The target was L-rhamnose mutarotase from a Chloroflexota bacterium.

Target sequence: MRHALCGPSLPGAAPPPPTHRGRAYPFRKQTPTLPVNAVKIGLHTQLKPGAEERYEEYHRAVWPEVLEGIRRVGITKYVIFRDGPDLFHYIECDDYDRAIAELARSPLNQSWEAEMAPMTTVAHDFSGKGSDRMSLIFDL

Starting nanobody (VHH), numbered sequentially along its chain: QVQLQESGGGLVQAGGSLRLSCAASGNTVSRYAYGWYRQAPGKEREFVAAIFSTGSTHYADSVKGRFTISRDNAKNTVYLQMNSLKPEDTAVYYCASTGSIYWGQGTQVTVSS

Modelled complex:
């Protein structure tokens, strides 16, 4: 069933959720089980100087059809961290090479990447060569 | 400061047409992505159509073939031409810019059967 996550809750959108540090809860936090065959992908891309605000604005509430396209290819988690011009993407999926091949052929993803391109000096690599891939060196 | 003002909503019979307008200031329609969303009573807001800075357009399946998003760079305005309207198209229609971060106040579209 498709979720209509494309409609953000605009009025009353909370500030970043308060962190509930666990001192009030003696119970162990239950960790979700990762799917069998899930892979963890780290990517390093880079923004042009001065593009940070525009890039963050686009990602603060991504178009729902873009999000659905990402989910459709099997990506189950996607976060991006920024430190200055550097972007660090963390992705979980069942088959990353297949996922990026499918996204590379998607007209919607092509339009989204073209929208991002003026803001980047190092873009996400959809060719399959992995020029943006980082090594996973520790997995707790 | 980005501001978006929708207009062109109203009451229309099923099978009819409306054209919505989104007048923008603070951003340019030629350099930023724009889109239309809608929200029916008791439902979540849903994507309708987008036009990217390149001019590429994309539509929700429920409106493809009936709705057309376009822009006029000289007027800094985005349009949604809605044809073959159905009662299930009844909603408040919102213009959004730069993904879905800047929003107008919405315009009501009511399609009577």
């Amino acid at each position: 069933m498709r979720h209509a996550l494309c409609g953000p809750s605009l009025p009353g959108a909370a500030p970043p959720p308060p962190t509930h540090r666990g001192r009030a809860y003696p119970f162990r936090k239950q960790t979700p089980t990762l799917p069998v065959n899930a892979v963890k992908i780290g990517l390093h891309t880079q923004l042009k100087p001065g593009a940070e605000e525009r890039y963050e604005e686009y990602h603060r509430a991504v178009w729902p059809e873009v999000l659905e396209g990402i989910r459709r290819v099997g990506i189950t988690k996607y976060v991006i961290f920024r430190d200055g011009p550097d972007l660090f993407h963390y992705i979980e999926c069942d088959d990353y090479d297949r996922a990026i091949a499918e996204l590379a052929r998607s007209p919607l993803n092509q339009s989204w990447e073209a929208e991002m391109a003026p803001m980047t000096t190092v873009a996400h690599d959809f060719s399959g060569k992995g020029s943006d891939r980082m090594s996973l060196i520790f997995d707790l | 400061q980005v501001q978006l003002q929708e207009s062109g909503g109203g009451l229309v019979q099923a099978g009819g047409s409306l054209r919505l307008s989104c007048a923008a200031s603070g951003n340019t329609v030629s350099r930023y992505a724009y889109g239309w969303y809608r929200q029916a009573p008791g439902k979540e807001r849903e994507f309708v159509a987008a036009i990217f800075s390149t001019g590429s357009t994309h539509y929700a399946d429920s409106v493809k073939g009936r709705f057309t998003i376009s822009r006029d760079n000289a007027k800094n305005t985005v349009y949604l031409q809605m044809n073959s309207l159905k009662p299930e198209d009844t909603a408040v229609y919102y213009c959004a810019s730069t993904g879905s971060i800047y929003w107008g106040q919405g315009t009501q579209v009511t399609v009577s059967s």

All structures and binding effects described here were predicted by computer, and none was measured.

## Variant 1: position 35

Relative to the starting design, which served as the first lead, G to D at position 35 was predicted to make the interaction with the target much weaker. The binder's G35, in CDR1, had only grazed the target's W63, and the variant could not be placed reliably. Aspartate presumably brought bulk and charge to a spot beside an aromatic ring that had room for little of either.

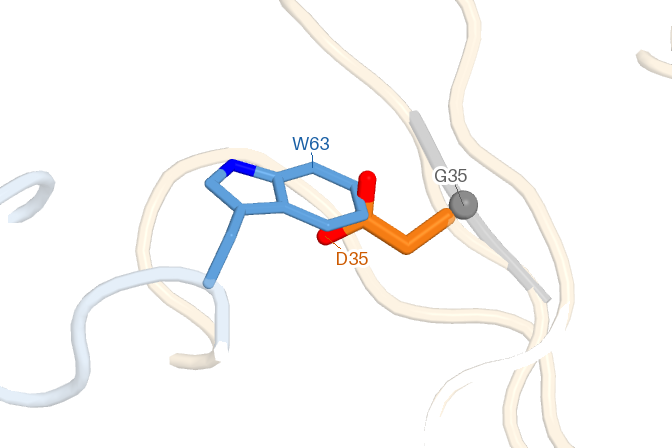
G to D at position 35 near W63, laid onto the earlier pose, with the old side chain gray, the new one orange and target residues blue. The close-ups each come from a single predicted structure, whose polar contacts are dashed; only those that persist from model to model count as bonds in the text.

## Variant 2: positions 31, 33 and 56

From what the model indicated, combining R to K at position 31, A to T at position 33 and S to T at position 56 likely diminished binding. In the current lead, the backbone of R31 hydrogen-bonded to the target's R54, despite their like charges. The binder's A33 lay against the target's W63 and made backbone hydrogen bonds to Y58 and E115, while the binder's S56 merely brushed the target's S111. No dependable binding mode emerged, and the loss could not be assigned to one substitution.

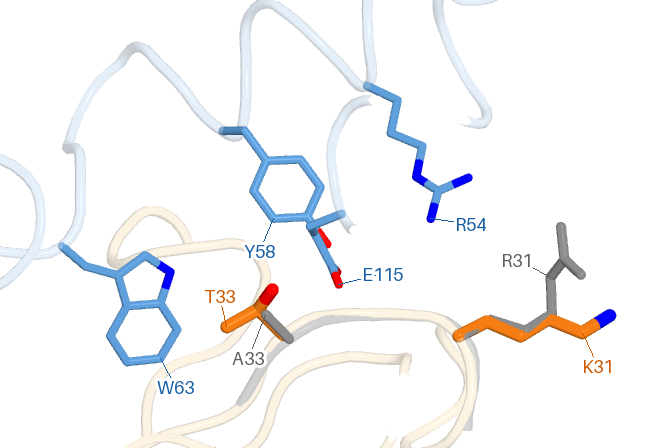
A to T at position 33 and R to K at position 31, laid onto the earlier pose with target R54, Y58, W63 and E115.

## Variant 3: position 100

Against the target, the form with S to D at position 100 performed far worse than the current lead in the predictions. S100, in CDR3, had rested on the target's loop residue A61 and hydrogen-bonded to its backbone. The variant's placement was uncertain, but a carboxylate could not donate a hydrogen bond as the serine hydroxyl could, and it may have been repelled by the target's E57.

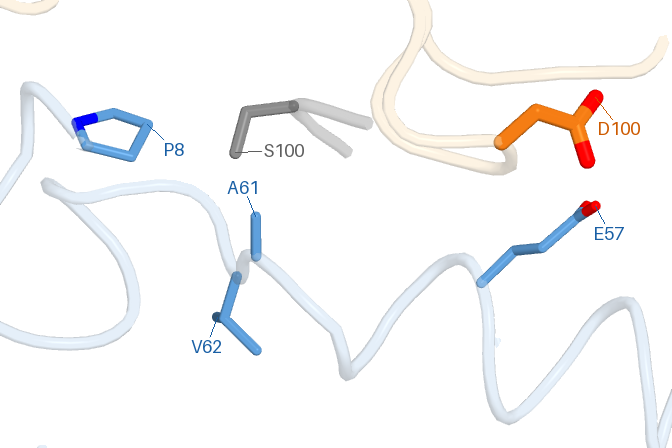
S to D at position 100, laid onto the earlier pose with target E57, A61 and V62.

## Variant 4: positions 32, 35 and 52

A variant with Y to E at position 32, G to S at position 35 and F to S at position 52 was built from the current lead. It was predicted to be much the weaker binder, and its orientation was unresolved. Two aromatic rings had gone: Y32, which leaned on the target's R54, and F52 of CDR2, which covered the target's L108, S111, W112 and E115. Losing that packing was a plausible cause, although the added side chain near the target's W63 may also have mattered.

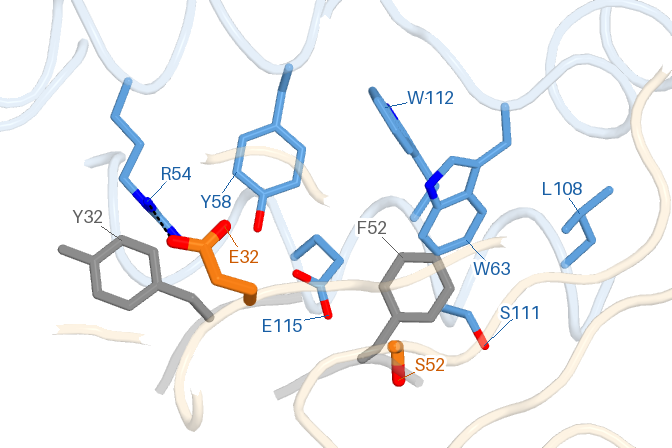
F to S at position 52 and Y to E at position 32, with target R54, L108, S111, W112 and E115.

## Variant 5: position 33

In comparison to the current lead, the binder carrying A to R at position 33 showed a large loss of predicted affinity. The alanine methyl group had sat against the target's W63, and the arginine variant found no reliable fit. A long, charged side chain probably suited these aromatic surroundings poorly, even with the target's acidic E115 nearby.

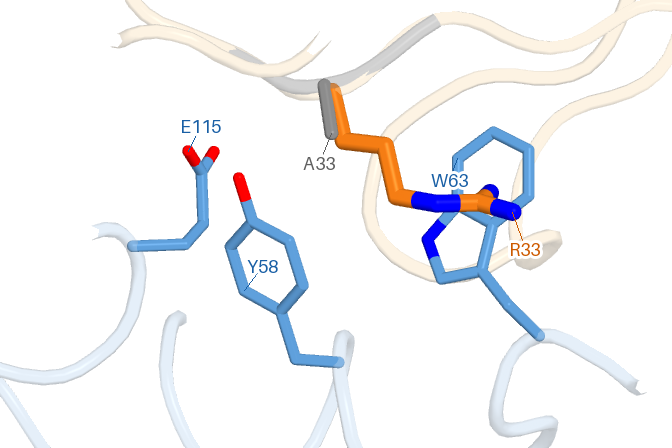
A to R at position 33, laid onto the earlier pose with target Y58, W63 and E115.

## Variant 6: position 98

Relative to the current lead, T to G at position 98 made the modelled interaction weaker. T98, in CDR3, had nestled against E57 and Y58 on a target helix. The variant's position on the target was uncertain, but glycine had no side chain with which to fill that space and may also have loosened the binder's loop.

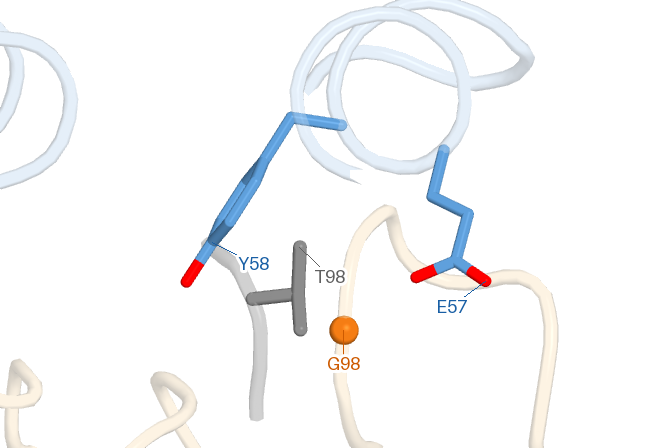
T to G at position 98, with target E57 and Y58.

## Variant 7: position 100

According to the model, S to P at position 100 likely diminished binding severely, and no trustworthy complex was obtained. Proline lacked both the hydroxyl and the backbone NH of serine, the two groups able to donate hydrogen bonds to the target's A61. Its ring may also have forced CDR3 into an unsuitable shape.

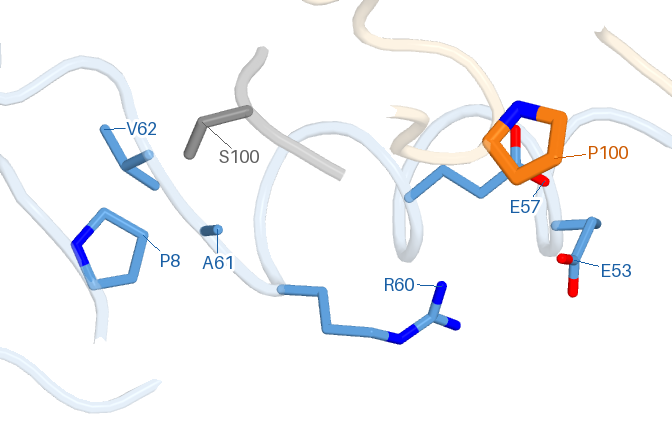
S to P at position 100, laid onto the earlier pose with target E57, R60, A61 and V62.

## Variant 8: position 33

Against the target, the form with A to N at position 33 was computed to perform far worse than the current lead. Its binding mode could not be established. Asparagine was uncharged and much shorter than arginine, so the two results suggested that polarity was the shared problem: an amide pressed against the target's W63 would give up water with little in return.

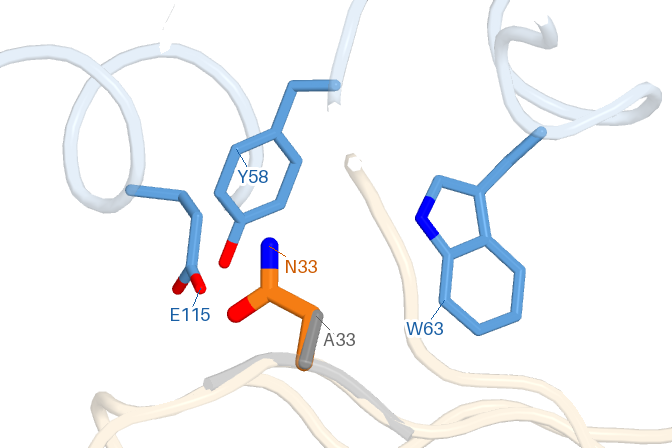
A to N at position 33, laid onto the earlier pose with target Y58, W63 and E115.

## Variant 9: position 34

The variant with Y to H at position 34 was built from the current lead and was predicted to be the stronger binder. Both tyrosine and histidine made only glancing contact with the target's W63. Elsewhere, the binder's I101 gained packing on the target's A61. Any benefit was probably indirect, since the contacts at position 34 did not explain it. This variant became the current lead.

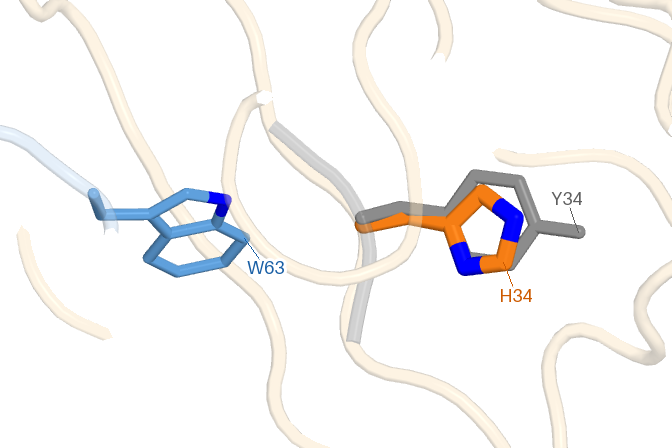
Y to H at position 34, with target W63.

## Variant 10: position 53

In comparison to the current lead, the binder carrying S to T at position 53 showed a gain in predicted affinity. Threonine kept the backbone and side-chain hydrogen bonds that this CDR2 residue made to the target's E115, and it also packed against that glutamate. The extra methyl group seemed to add contact without sacrificing the hydroxyl.

The binder also shifted. Its Y32 left the target's R54 to lie against and hydrogen-bond with E57, its T98 traded the target's E57 for W63, and its A33 lost the backbone bond to E115. The substitution was carried forward alongside H34.

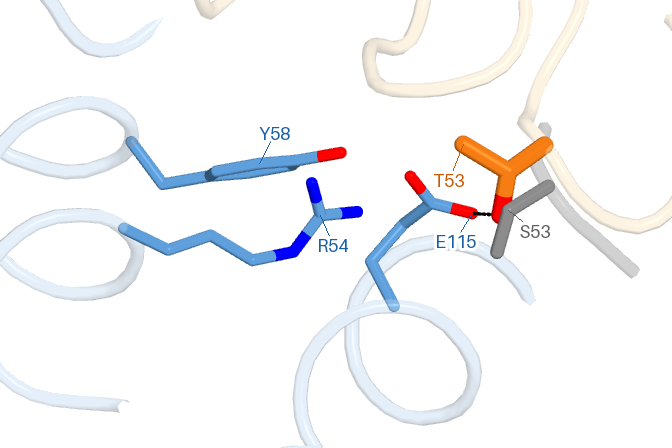
S to T at position 53, with target R54, Y58 and E115.

## Variant 11: position 52

Relative to the current lead, F to Y at position 52 was predicted to weaken the interaction greatly. The phenyl ring had fitted against the target's L108, S111, W112 and E115, whereas the tyrosine variant could not be positioned with confidence. Because only a hydroxyl was added, the result suggested a snug, largely nonpolar site with no place for that group.

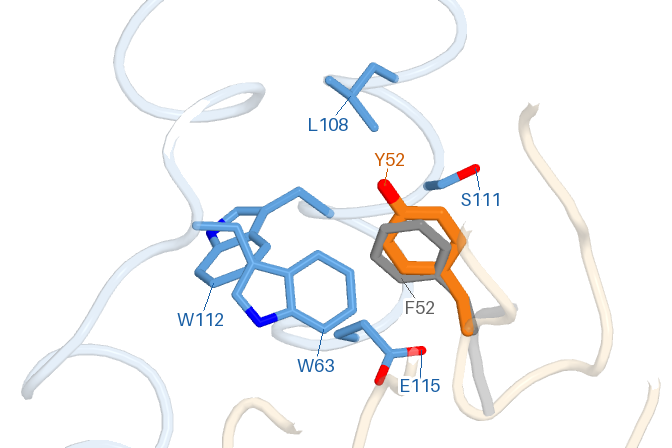
F to Y at position 52, laid onto the earlier pose with target L108, S111, W112 and E115.

## Variant 12: position 100

The model indicated that S to G at position 100 likely diminished binding. In the current lead, S100 no longer held any steady contact, and glycine restored a backbone hydrogen bond to the target's A61. However, the binder's Y32 swung from the target's E57 back to R54, and its T98 lost contact with the target's W63. These losses apparently outweighed the restored bond and new packing between the binder's A33 and the target's Y58.

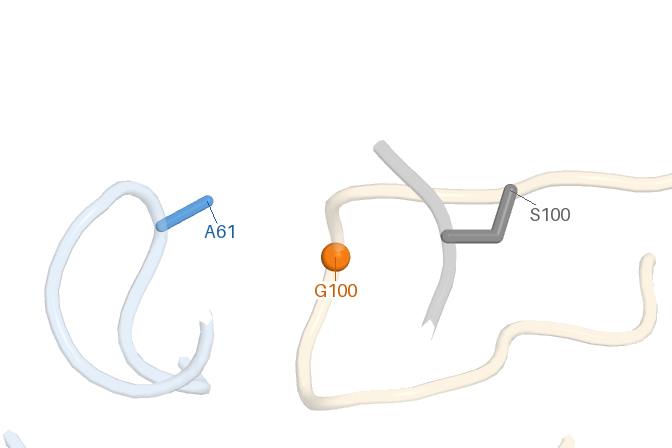
S to G at position 100 beside target A61, with the old binder laid onto the new pose.

## Variant 13: position 96

Against the target, the form with A to G at position 96 performed worse than the current lead in the model. A96, at the base of CDR3, had lightly touched the target's W63. Glycine made no lasting contact, and the binder moved. So light a contact hardly explained the loss, though the methyl group may also have steadied the loop.

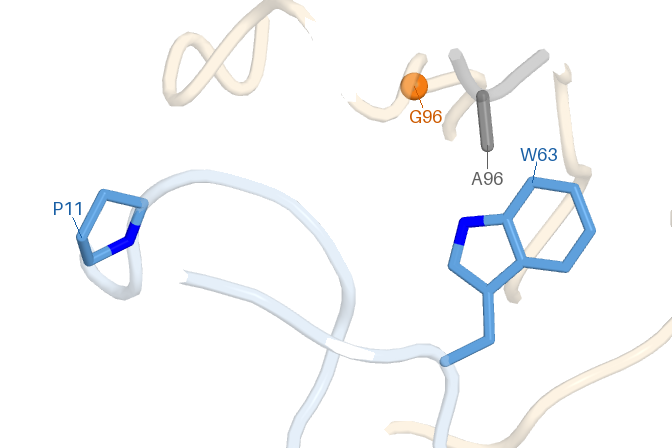
A to G at position 96, with target P11 and W63.

## Variant 14: position 98

The variant with T to L at position 98 was built from the current lead and was predicted to be the weaker binder. Threonine had lain against the target's Y58 and W63, whereas leucine met E57 and Y58. As the binder shifted, its Y32 lost packing on E57, although its Y37 reached W63 and its A33 regained the backbone bond to E115. The larger side chain seemed to displace useful contacts.

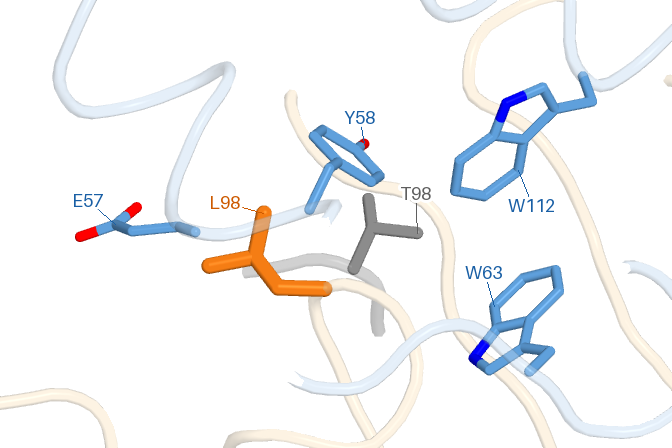
T to L at position 98, with target E57, Y58, W63 and W112.

## Variant 15: position 98

In comparison to the current lead, the binder carrying T to K at position 98 showed a loss of computed affinity. Lysine kept the contacts with the target's Y58 and W63 and extended to W112. The binder again shifted, with the same gains at its A33 and Y37. The added contacts did not account for the outcome, but burying a charge among aromatic rings may have been costly. Together with glycine and leucine, lysine pointed to a preference for threonine's compact shape.

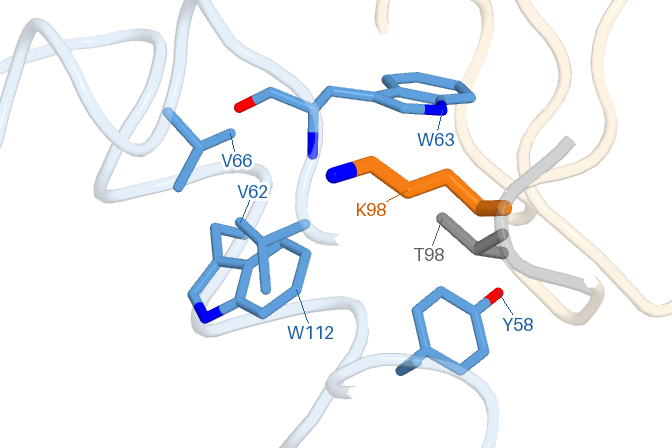
T to K at position 98, with target Y58, W63 and W112.

## Variant 16: positions 32, 53 and 100

Relative to the current lead, combining Y to L at position 32, T to S at position 53 and S to D at position 100 made the predicted interaction much weaker. No credible arrangement was found. Leucine could not reproduce the hydrogen bond from Y32 to the target's E57, and serine lacked the methyl group thought to rest on the target's E115. Aspartate at position 100 had already been unfavorable alone. Any or all of these could have contributed.

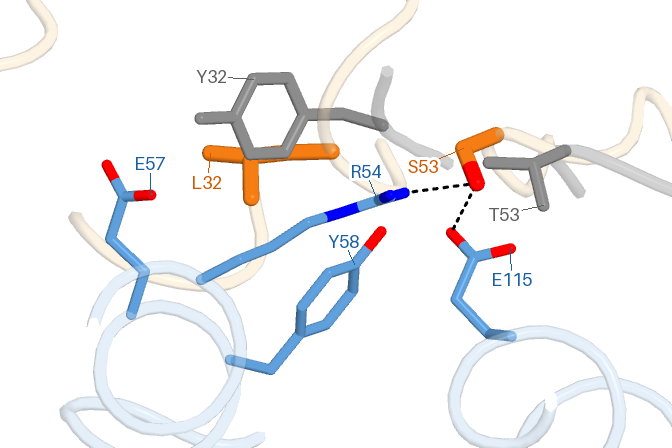
T to S at position 53 and Y to L at position 32, with target R54, E57, Y58 and E115.

## Variant 17: positions 33, 34 and 100

From what the model indicated, combining A to I at position 33, H to Y at position 34 and S to G at position 100 likely enhanced binding. Alanine had packed only on the target's W63, whereas isoleucine reached Y58, W63, W112 and E115, though the backbone bond to Y58 was lost. The restored Y34 still only skimmed W63, and G100 brushed the target's E57 and A61. The binder shifted, bringing its Y37 onto W63 while its Y32 left the target's Y58 and its I101 left the target's R60.

Hydrocarbon bulk among the target's aromatic rings was an attractive explanation, especially as Y34 and G100 had each been the less favorable choice in earlier comparisons. However, isoleucine was not tested alone, so the gain belonged to the combination. All three substitutions entered the current lead.

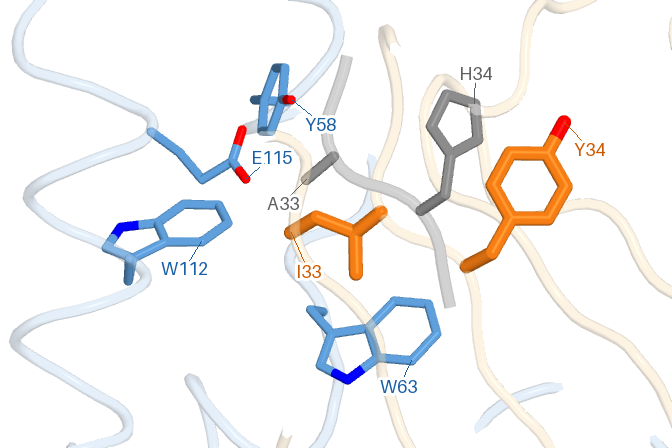
A to I at position 33 and H to Y at position 34, with target Y58, W63, W112 and E115.

## Variant 18: position 32

Against the target, the form with Y to N at position 32 was predicted to perform far worse than the current lead. Tyrosine had both packed on and hydrogen-bonded to the target's E57, while asparagine bonded to R54 instead. The binder shifted, bringing its T98 onto E57 and easing the like-charge proximity of its R31 to R54. These changes apparently could not replace the ring's surface and the reach of its hydroxyl.

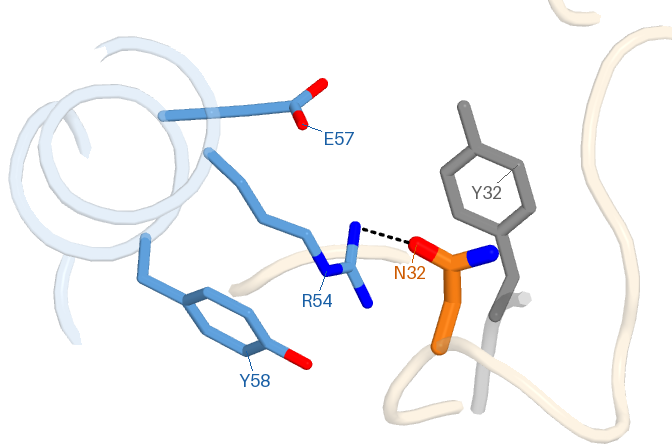
Y to N at position 32, with target R54, E57 and Y58.

## The final design

Variant 17 was the best design overall. It differed from the start by A to I at position 33, S to T at position 53 and S to G at position 100. Its predicted binding was far better than that of the starting nanobody, and its interface was modelled with moderate confidence.

Final sequence: QVQLQESGGGLVQAGGSLRLSCAASGNTVSRYIYGWYRQAPGKEREFVAAIFTTGSTHYADSVKGRFTISRDNAKNTVYLQMNSLKPEDTAVYYCASTGGIYWGQGTQVTVSS

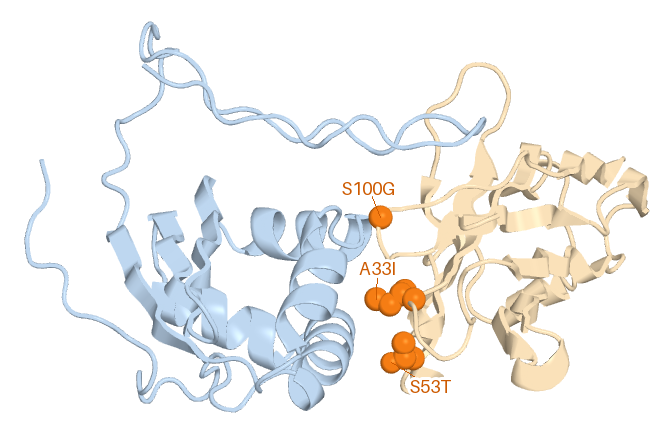
The whole final complex, with the target pale blue, the binder pale orange and the side chains that differ from the start as orange spheres.

The predictions favored nonpolar coverage of the target's Y58, W63 and W112. In the final model, the binder's I33 touched all three, and its Y37, A50, A96, T98 and I101 gathered around W63. On the target helix bearing L108, S111, W112 and E115, the preferred partner was a plain phenyl ring at position 52, with the binder's H58 alongside, hydrogen-bonded to S111. The target's glutamates were best met by side chains that both packed and hydrogen-bonded: tyrosine at position 32 for E57 and threonine at position 53 for E115.

The predictions also favored keeping glycine at position 35, alanine at position 96 and threonine at position 98. They argued against polar or charged residues at position 33, an added hydroxyl at position 52, loss of the ring at position 32, and aspartate or proline at position 100. Glycine at position 100 was favored only as part of a combination, so its value appeared to depend on the rest of the binder.